Engineer: The binder covers a patch of strands, loops and a little helix on the membrane-bound inhibitor of C-type lysozyme from Phyllobacteriaceae.

The target sequence is: MRIVAATAFAVSLGFAAQAAEITIDMPDEVEIERTDAAYQCGEFELAVQYINAGSVSLAVFTVEDETVVASNVIAASGAKYAGGRYVLWSQGSDADLYDLMKGEDAEPVSCSEKS

The starting nanobody is: QVQLQESGGGLVQAGGSLRLSCAASAAISRSTLMGWYRQAPGKERAAAAAATYGGTTYAADSVKGRFTISRDNAKNTVYLQMNSLKPEDTAVYYCAALNGVNLEDSYWGQGTQVTVSS

How do they meet?

Analyst: With each chain numbered sequentially, the target's helical L100 and M101 meet binder side chains from the framework and all three CDR loops. CDR2 also reaches target E66, while CDR3 touches target V73, K80, Y98 and E104. All structures and outcomes here are computed and would need testing at the bench.

Engineer: Binder Y58, in CDR2, hydrogen-bonds to target E66 and rests against E66, R85 and M101. Binder L98, in CDR3, touches target L100 and G103. Would Y58I with L98M be expected to raise or lower binding?

Analyst: The prediction is that they lower it sharply. No reliable bound arrangement emerges. Isoleucine lacks tyrosine's ring and hydroxyl, which may matter, though either swap could be responsible.

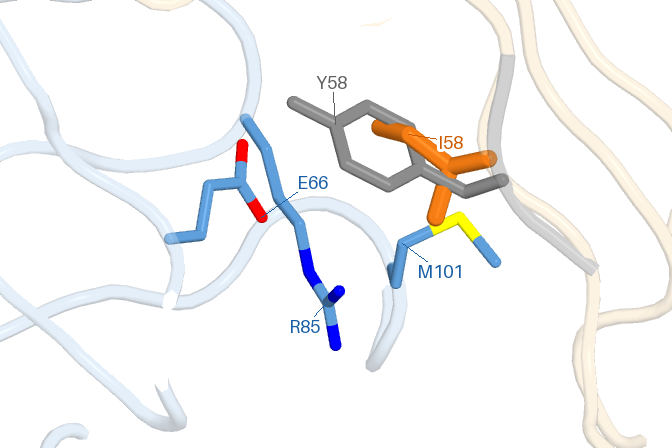
Y58I beside target E66, R85 and M101, with the old side chain gray, the new one orange and target residues blue. Here and below, any dashes link polar atoms that lie close in one sampled model; some don't hold up in repeat predictions, and the text doesn't count them.

Engineer: Binder S106, in CDR3, lies against target E104. Is S106D with Y58A predicted to make a weaker binder?

Analyst: Yes, much weaker in the prediction, with no dependable placement. Alanine would leave the tyrosine's space empty, and aspartate may repel target E104.

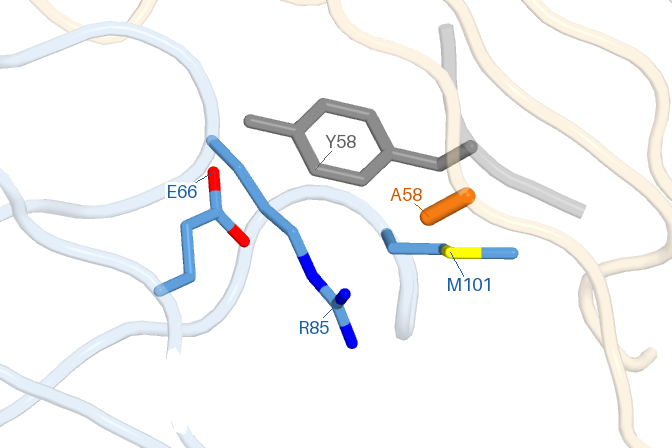
Y58A beside target E66, R85 and M101.

Engineer: Binder G100 only grazes target K80, A82, V87 and L100. Rate G100M with Y58R: helps, hurts, or neutral?

Analyst: It hurts predicted binding badly, leaving the complex uncertain. Arginine could in principle pair with target E66, but it has no aromatic ring, and methionine may crowd the space beside CDR3.

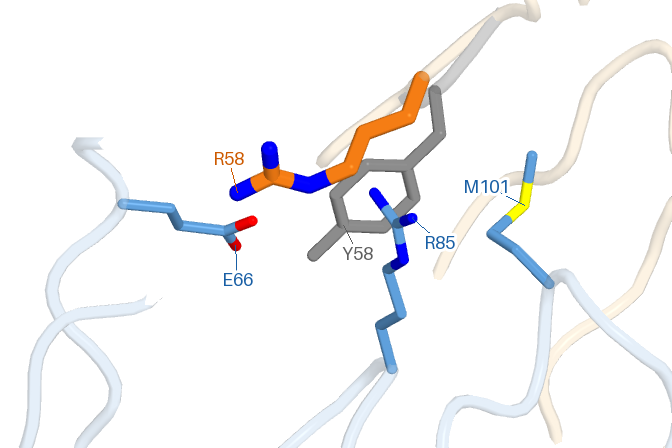
Y58R laid onto the earlier design's pose, with target E66, R85 and M101.

Engineer: Binder V101 touches target V73, and its backbone hydrogen-bonds to target K80. Would V101P with Y58V be expected to raise or lower binding?

Analyst: Lower it greatly, the prediction says, with no clear placement. Proline restricts the backbone and has no amide hydrogen, so it might disturb that bond, but losing the tyrosine could be enough.

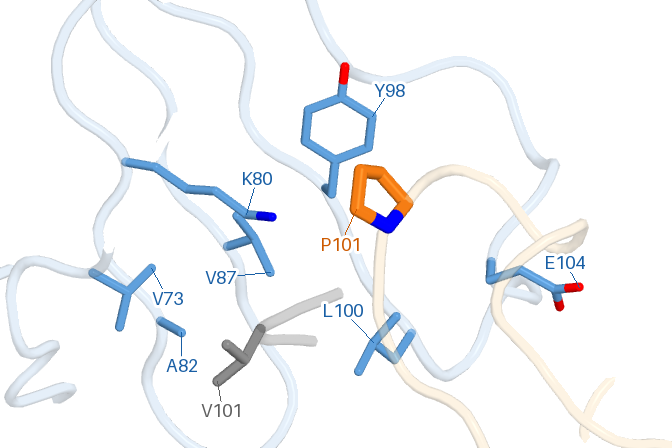
V101P laid onto the earlier design's pose, with target residues including V73, K80 and A82.

Engineer: Binder L103, next but one to V101 in CDR3, sits against target Y98 and E104. Does L103F with V101I weaken predicted binding?

Analyst: No, predicted binding is stronger, and this candidate becomes the current lead. Binder I101 keeps valine's contacts, while F103 keeps leucine's and adds target V87. The ring plausibly covers this hydrophobic patch more fully, though the pair doesn't isolate its effect.

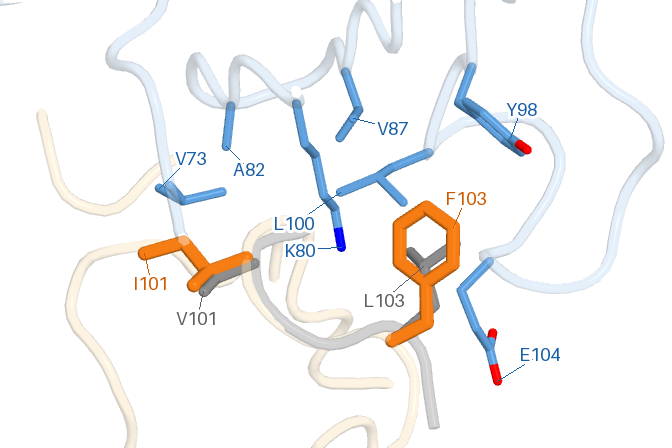
L103F and V101I with target residues including V73, K80, V87, Y98 and E104.

Engineer: On that lead, how do you rate Y58M with L98Y, replacing the side chains against target M101 and L100, respectively?

Analyst: They are expected to hurt severely, and the binder has no convincing position. Methionine cannot reproduce the hydroxyl's bond to target E66, and tyrosine may be too bulky at binder position 98.

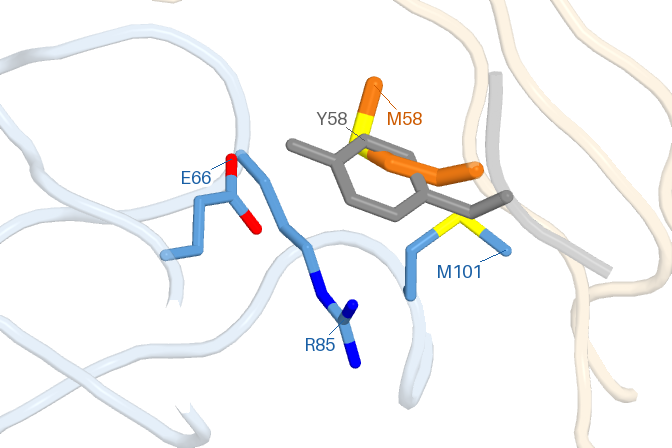
Y58M beside target E66, R85 and M101.

Engineer: At those same positions, which also touch target E66 and G103, would Y58R with L98R be expected to raise or lower binding?

Analyst: They are expected to lower it a great deal. No trustworthy complex forms despite the acidic target residues nearby. Burying charges against target L100 and M101 may cost more than any attraction returns.

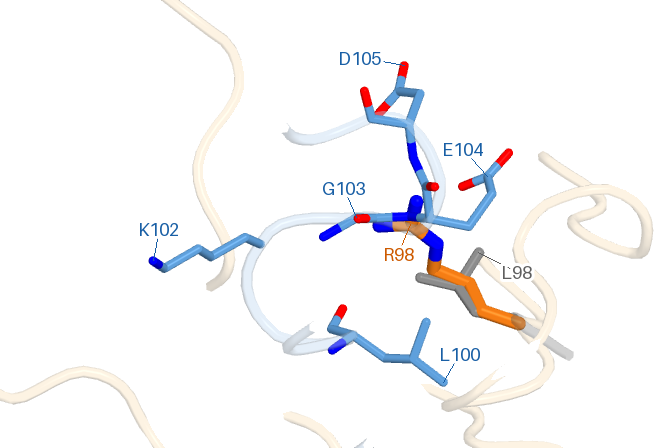
L98R laid onto the earlier design's pose, with target L100, K102, G103, E104 and D105.

Engineer: Binder T56, in CDR2, just brushes target E66. Is T56D with Y58R predicted to make a weaker binder?

Analyst: Yes, far weaker as modelled, with no settled placement. Besides removing the tyrosine, this candidate puts a negative charge near target E66, which probably repels it.

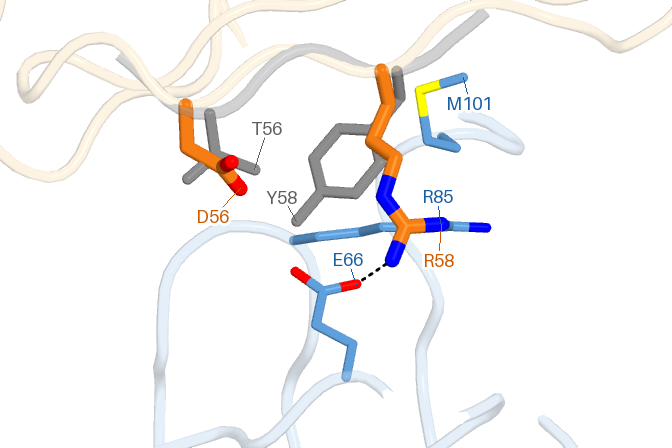
Y58R and T56D beside target E66, R85 and M101.

Engineer: In the current lead, L33 of CDR1 rests on target L100 and M101. Does L33F with Y58D help, hurt, or do neither?

Analyst: It hurts heavily in the prediction, and the contacts can't be read reliably. Aspartate would face the like-charged target E66, while phenylalanine might overfill the space beside the helix.

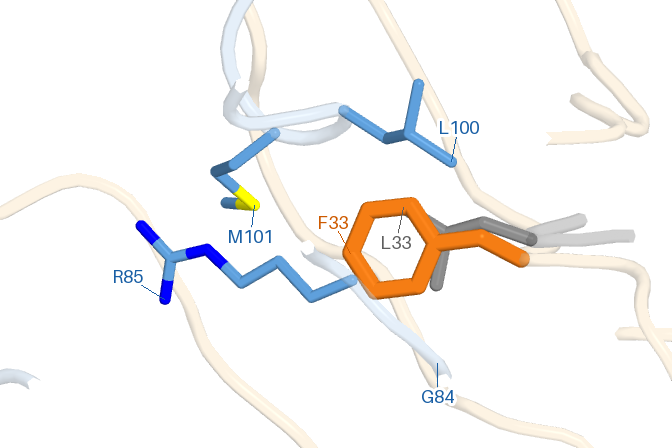
L33F beside target G84, R85, L100 and M101.

Engineer: Binder I101 contacts target V73 and K80, and binder T56 skims target E66. Which way would T56S with I101L move predicted binding?

Analyst: Down, most likely. Serine makes no lasting target contact, while leucine retains both the packing and the backbone bond. Such similar contacts don't really explain the loss.

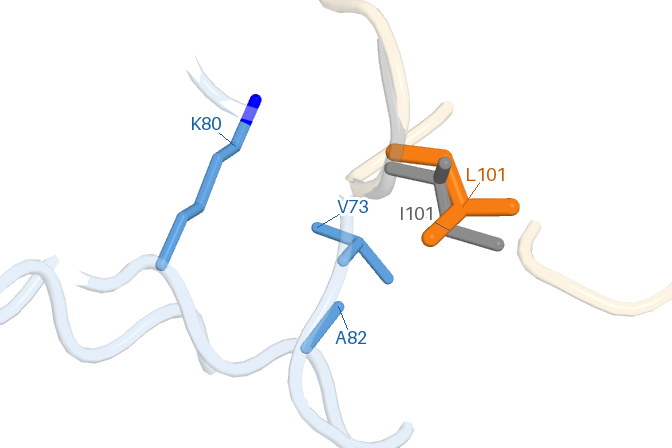
I101L beside target V73, K80 and A82.

Engineer: Binder F103 lies against target V87, Y98 and E104. Does F103W with I101L weaken modelled binding?

Analyst: Yes, by a large predicted margin. Tryptophan keeps target Y98 and E104 but loses V87. Leucine touches target V73 and A82, but the backbone bond to K80 is gone. That bond survives I101L in the previous candidate, so the larger ring may be displacing the loop.

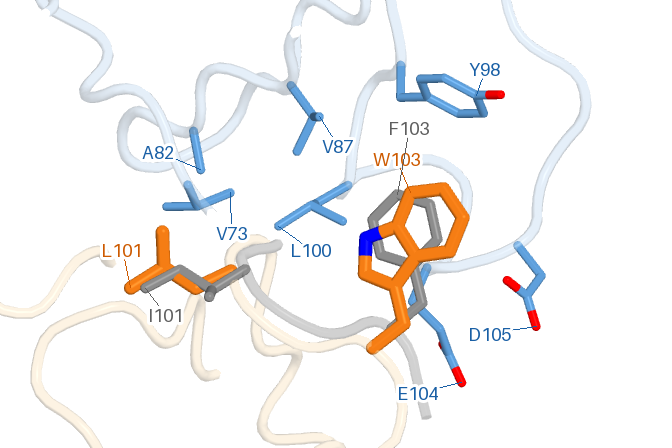
F103W and I101L with target residues including V73, A82, V87, Y98 and E104.

Engineer: Rate Y58S with L98F, replacing the tyrosine bonded to target E66 and the leucine against target L100 and G103.

Analyst: It hurts predicted binding greatly, and no credible complex appears. Serine has a hydroxyl, but is probably too short to reach target E66 or cover R85 and M101. Phenylalanine may also fit poorly where leucine sits.

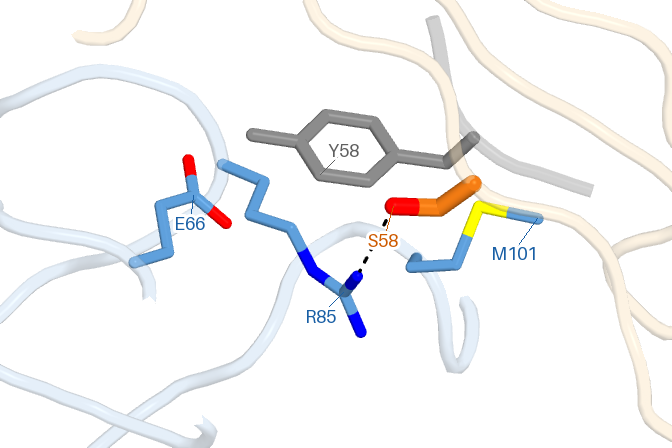
Y58S beside target E66, R85 and M101.

Engineer: T56Y with F103R replaces the threonine near target E66 and the ring against target V87, Y98 and E104. Is binding expected to rise or fall?

Analyst: Computed binding falls. Tyrosine still only grazes target E66. Arginine lies against target E104 and hydrogen-bonds to its backbone, but gives up V87 and Y98, while binder I101 gains target A82. The new contacts apparently don't repay the lost hydrophobic packing.

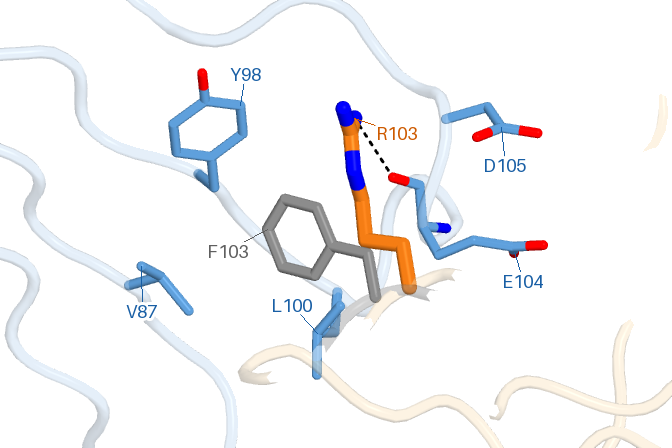
F103R beside target V87, Y98, L100, E104 and D105.

Engineer: Binder L33 covers target L100 and M101, and binder N99, in CDR3, lightly touches target L100. Is L33G with N99S predicted to make a weaker binder?

Analyst: Yes, a much weaker one as modelled, with no well-defined position. Glycine removes the side chain altogether, which probably leaves a gap against the target's helix. Serine's share can't be separated out.

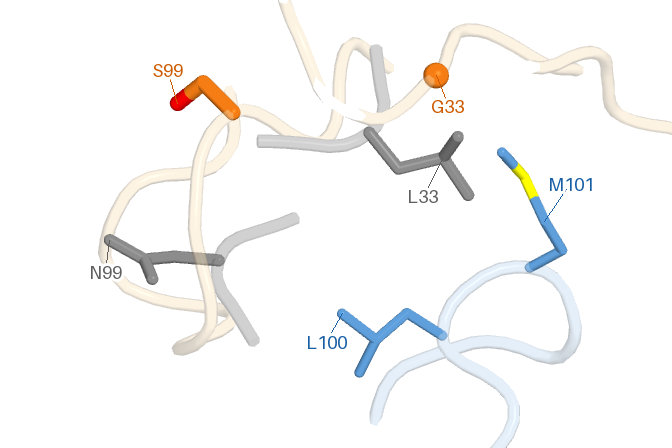
L33G and N99S beside target L100 and M101.

Engineer: Binder T56 has only glancing contact with target E66, as does binder G100 with target K80, A82, V87 and L100. Rate T56R with G100A: helps, hurts, or neutral?

Analyst: It helps predicted binding, so both swaps join V101I and L103F in the current lead. Arginine lies along target E66 and forms a salt bridge with it. Alanine meets target G84, and binder F103 now also reaches target L100. The gain could come from the charge pair, from a methyl group that fills a small gap and steadies CDR3, or from both.

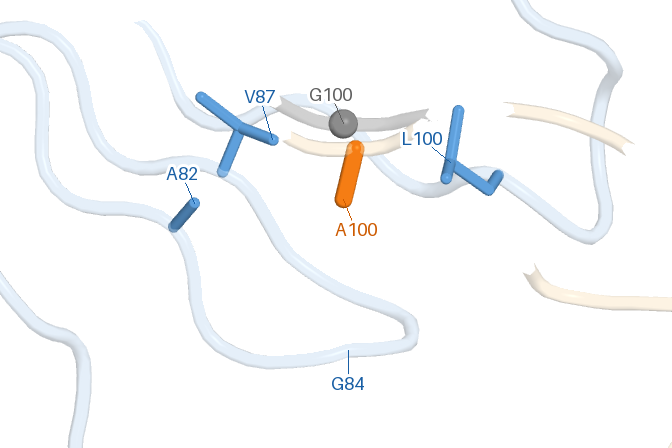
G100A beside target A82, G84, V87 and L100.

Engineer: Binder R56 now pairs with target E66, and binder I101 still contacts target V73 and K80. Would R56T with I101V, restoring both starting residues, be expected to raise or lower binding?

Analyst: Neither; predicted binding is about the same, and the current lead stays. Threonine loses the salt bridge and just skims target E66, while valine keeps isoleucine's contacts. Unless the two swaps cancel, neither R56 nor I101 adds much. That points, indirectly, to binder A100 and F103 as the likelier sources of the earlier gains.

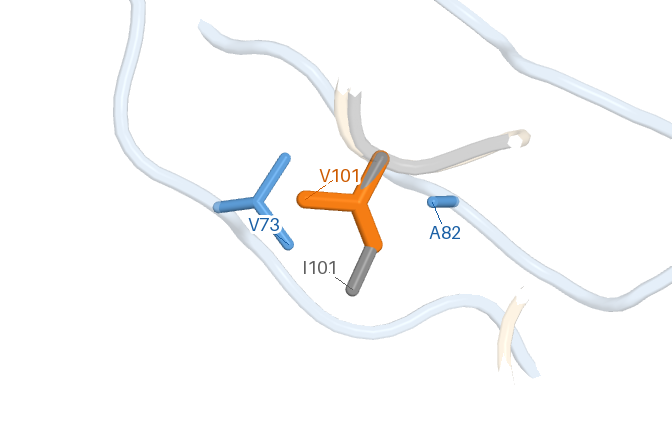
I101V beside target V73 and A82.

Engineer: Binder A50, in CDR2, is just within reach of target M101. Does A50R with I101R, replacing the isoleucine against target V73, weaken predicted binding?

Analyst: Yes, drastically in the prediction, with no reliable arrangement left. Both swaps put a long, charged side chain beside a hydrophobic target residue, so crowding or buried charge at either site could account for it.

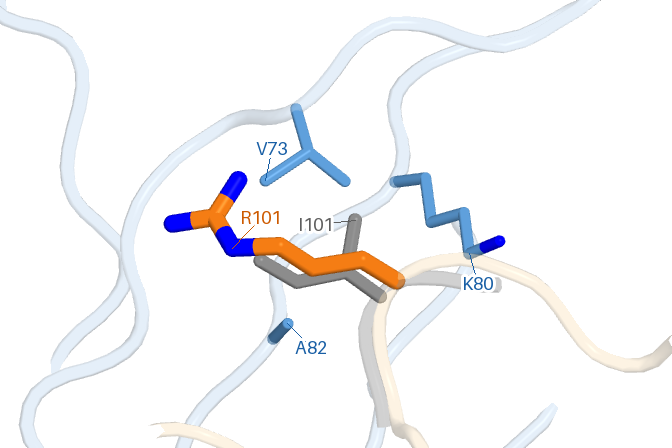
I101R laid onto the earlier design's pose, with target V73, K80 and A82.

Engineer: Binder Y58 still bonds to target E66 and covers R85 and M101, and binder L98 meets target L100 and G103. How do you rate Y58F with L98I?

Analyst: It hurts computed binding badly, although the binder keeps a definite position. Phenylalanine retains target R85 and M101 and adds G84, but loses E66, hydrogen bond included. Isoleucine keeps leucine's contacts and adds target E104, and binder Y37 gains target G103. A large loss despite these additions suggests that the tyrosine's hydroxyl matters, though isoleucine's different branching may contribute.

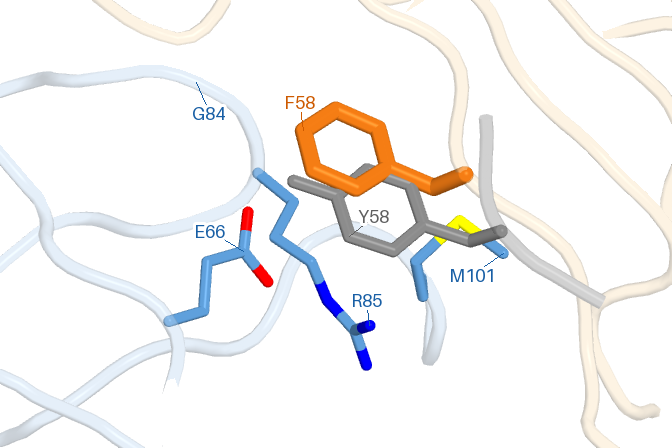
Y58F beside target E66, G84, R85 and M101.

Engineer: Binder A50 and N99 only brush target M101 and L100, respectively. Would A50V with N99W be expected to raise or lower binding?

Analyst: They are predicted to lower it steeply, and the binder's placement becomes uncertain. A light contact need not mean spare room, and either larger side chain might crowd the target's helix or distort its own loop.

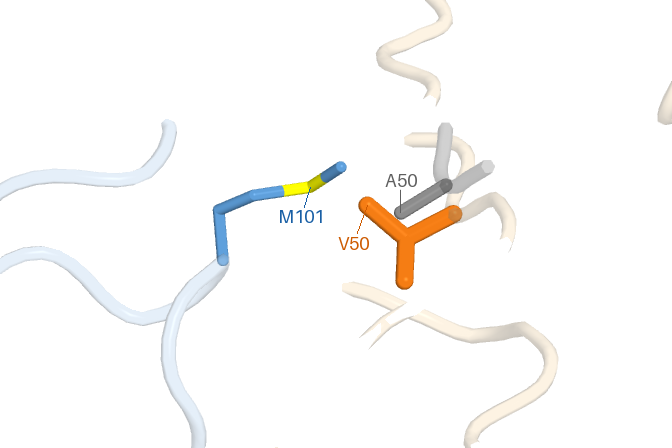
A50V beside target M101.

Engineer: Which design comes out best overall?

Analyst: The current lead, carrying T56R, G100A, V101I and L103F. Its predicted binding is far better than the starting nanobody's, and its modelled interface is moderately certain.

Its sequence is: QVQLQESGGGLVQAGGSLRLSCAASAAISRSTLMGWYRQAPGKERAAAAAATYGGRTYAADSVKGRFTISRDNAKNTVYLQMNSLKPEDTAVYYCAALNAINFEDSYWGQGTQVTVSS

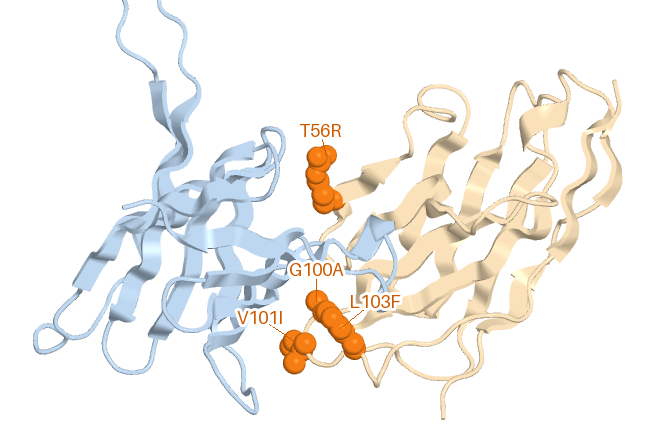
The whole final complex, with the target pale blue, the binder pale orange and the side chains that differ from the start as orange spheres.

Engineer: What does this target want from a binder?

Analyst: The predictions favor a snug hydrophobic cover over target L100 and M101, supplied by binder L33, Y37, A47, Y58 and L98. Framework hydrogen bonds accompany it, from binder Y37 to the backbone of target L100 and from binder W108 to target E104, though no swap tests them. Above all, the predictions favor tyrosine at binder position 58, with its ring against target R85 and M101 and its hydroxyl bonded to E66. Every candidate that replaces it fares far worse, although each also carries a second swap.

In CDR3, they favor a small alanine at position 100, isoleucine or valine at 101 with the backbone bond to target K80 intact, and phenylalanine at 103 against target V87, Y98 and L100. Arginine at binder position 56 can pair with target E66, but threonine appears to serve about as well.

With the same caution about paired swaps, they argue against removing or enlarging binder L33, replacing L98, adding bulk at 50 or 99, putting arginine against the hydrophobic patches, using tryptophan at 103, and placing acidic side chains opposite target E66 or E104.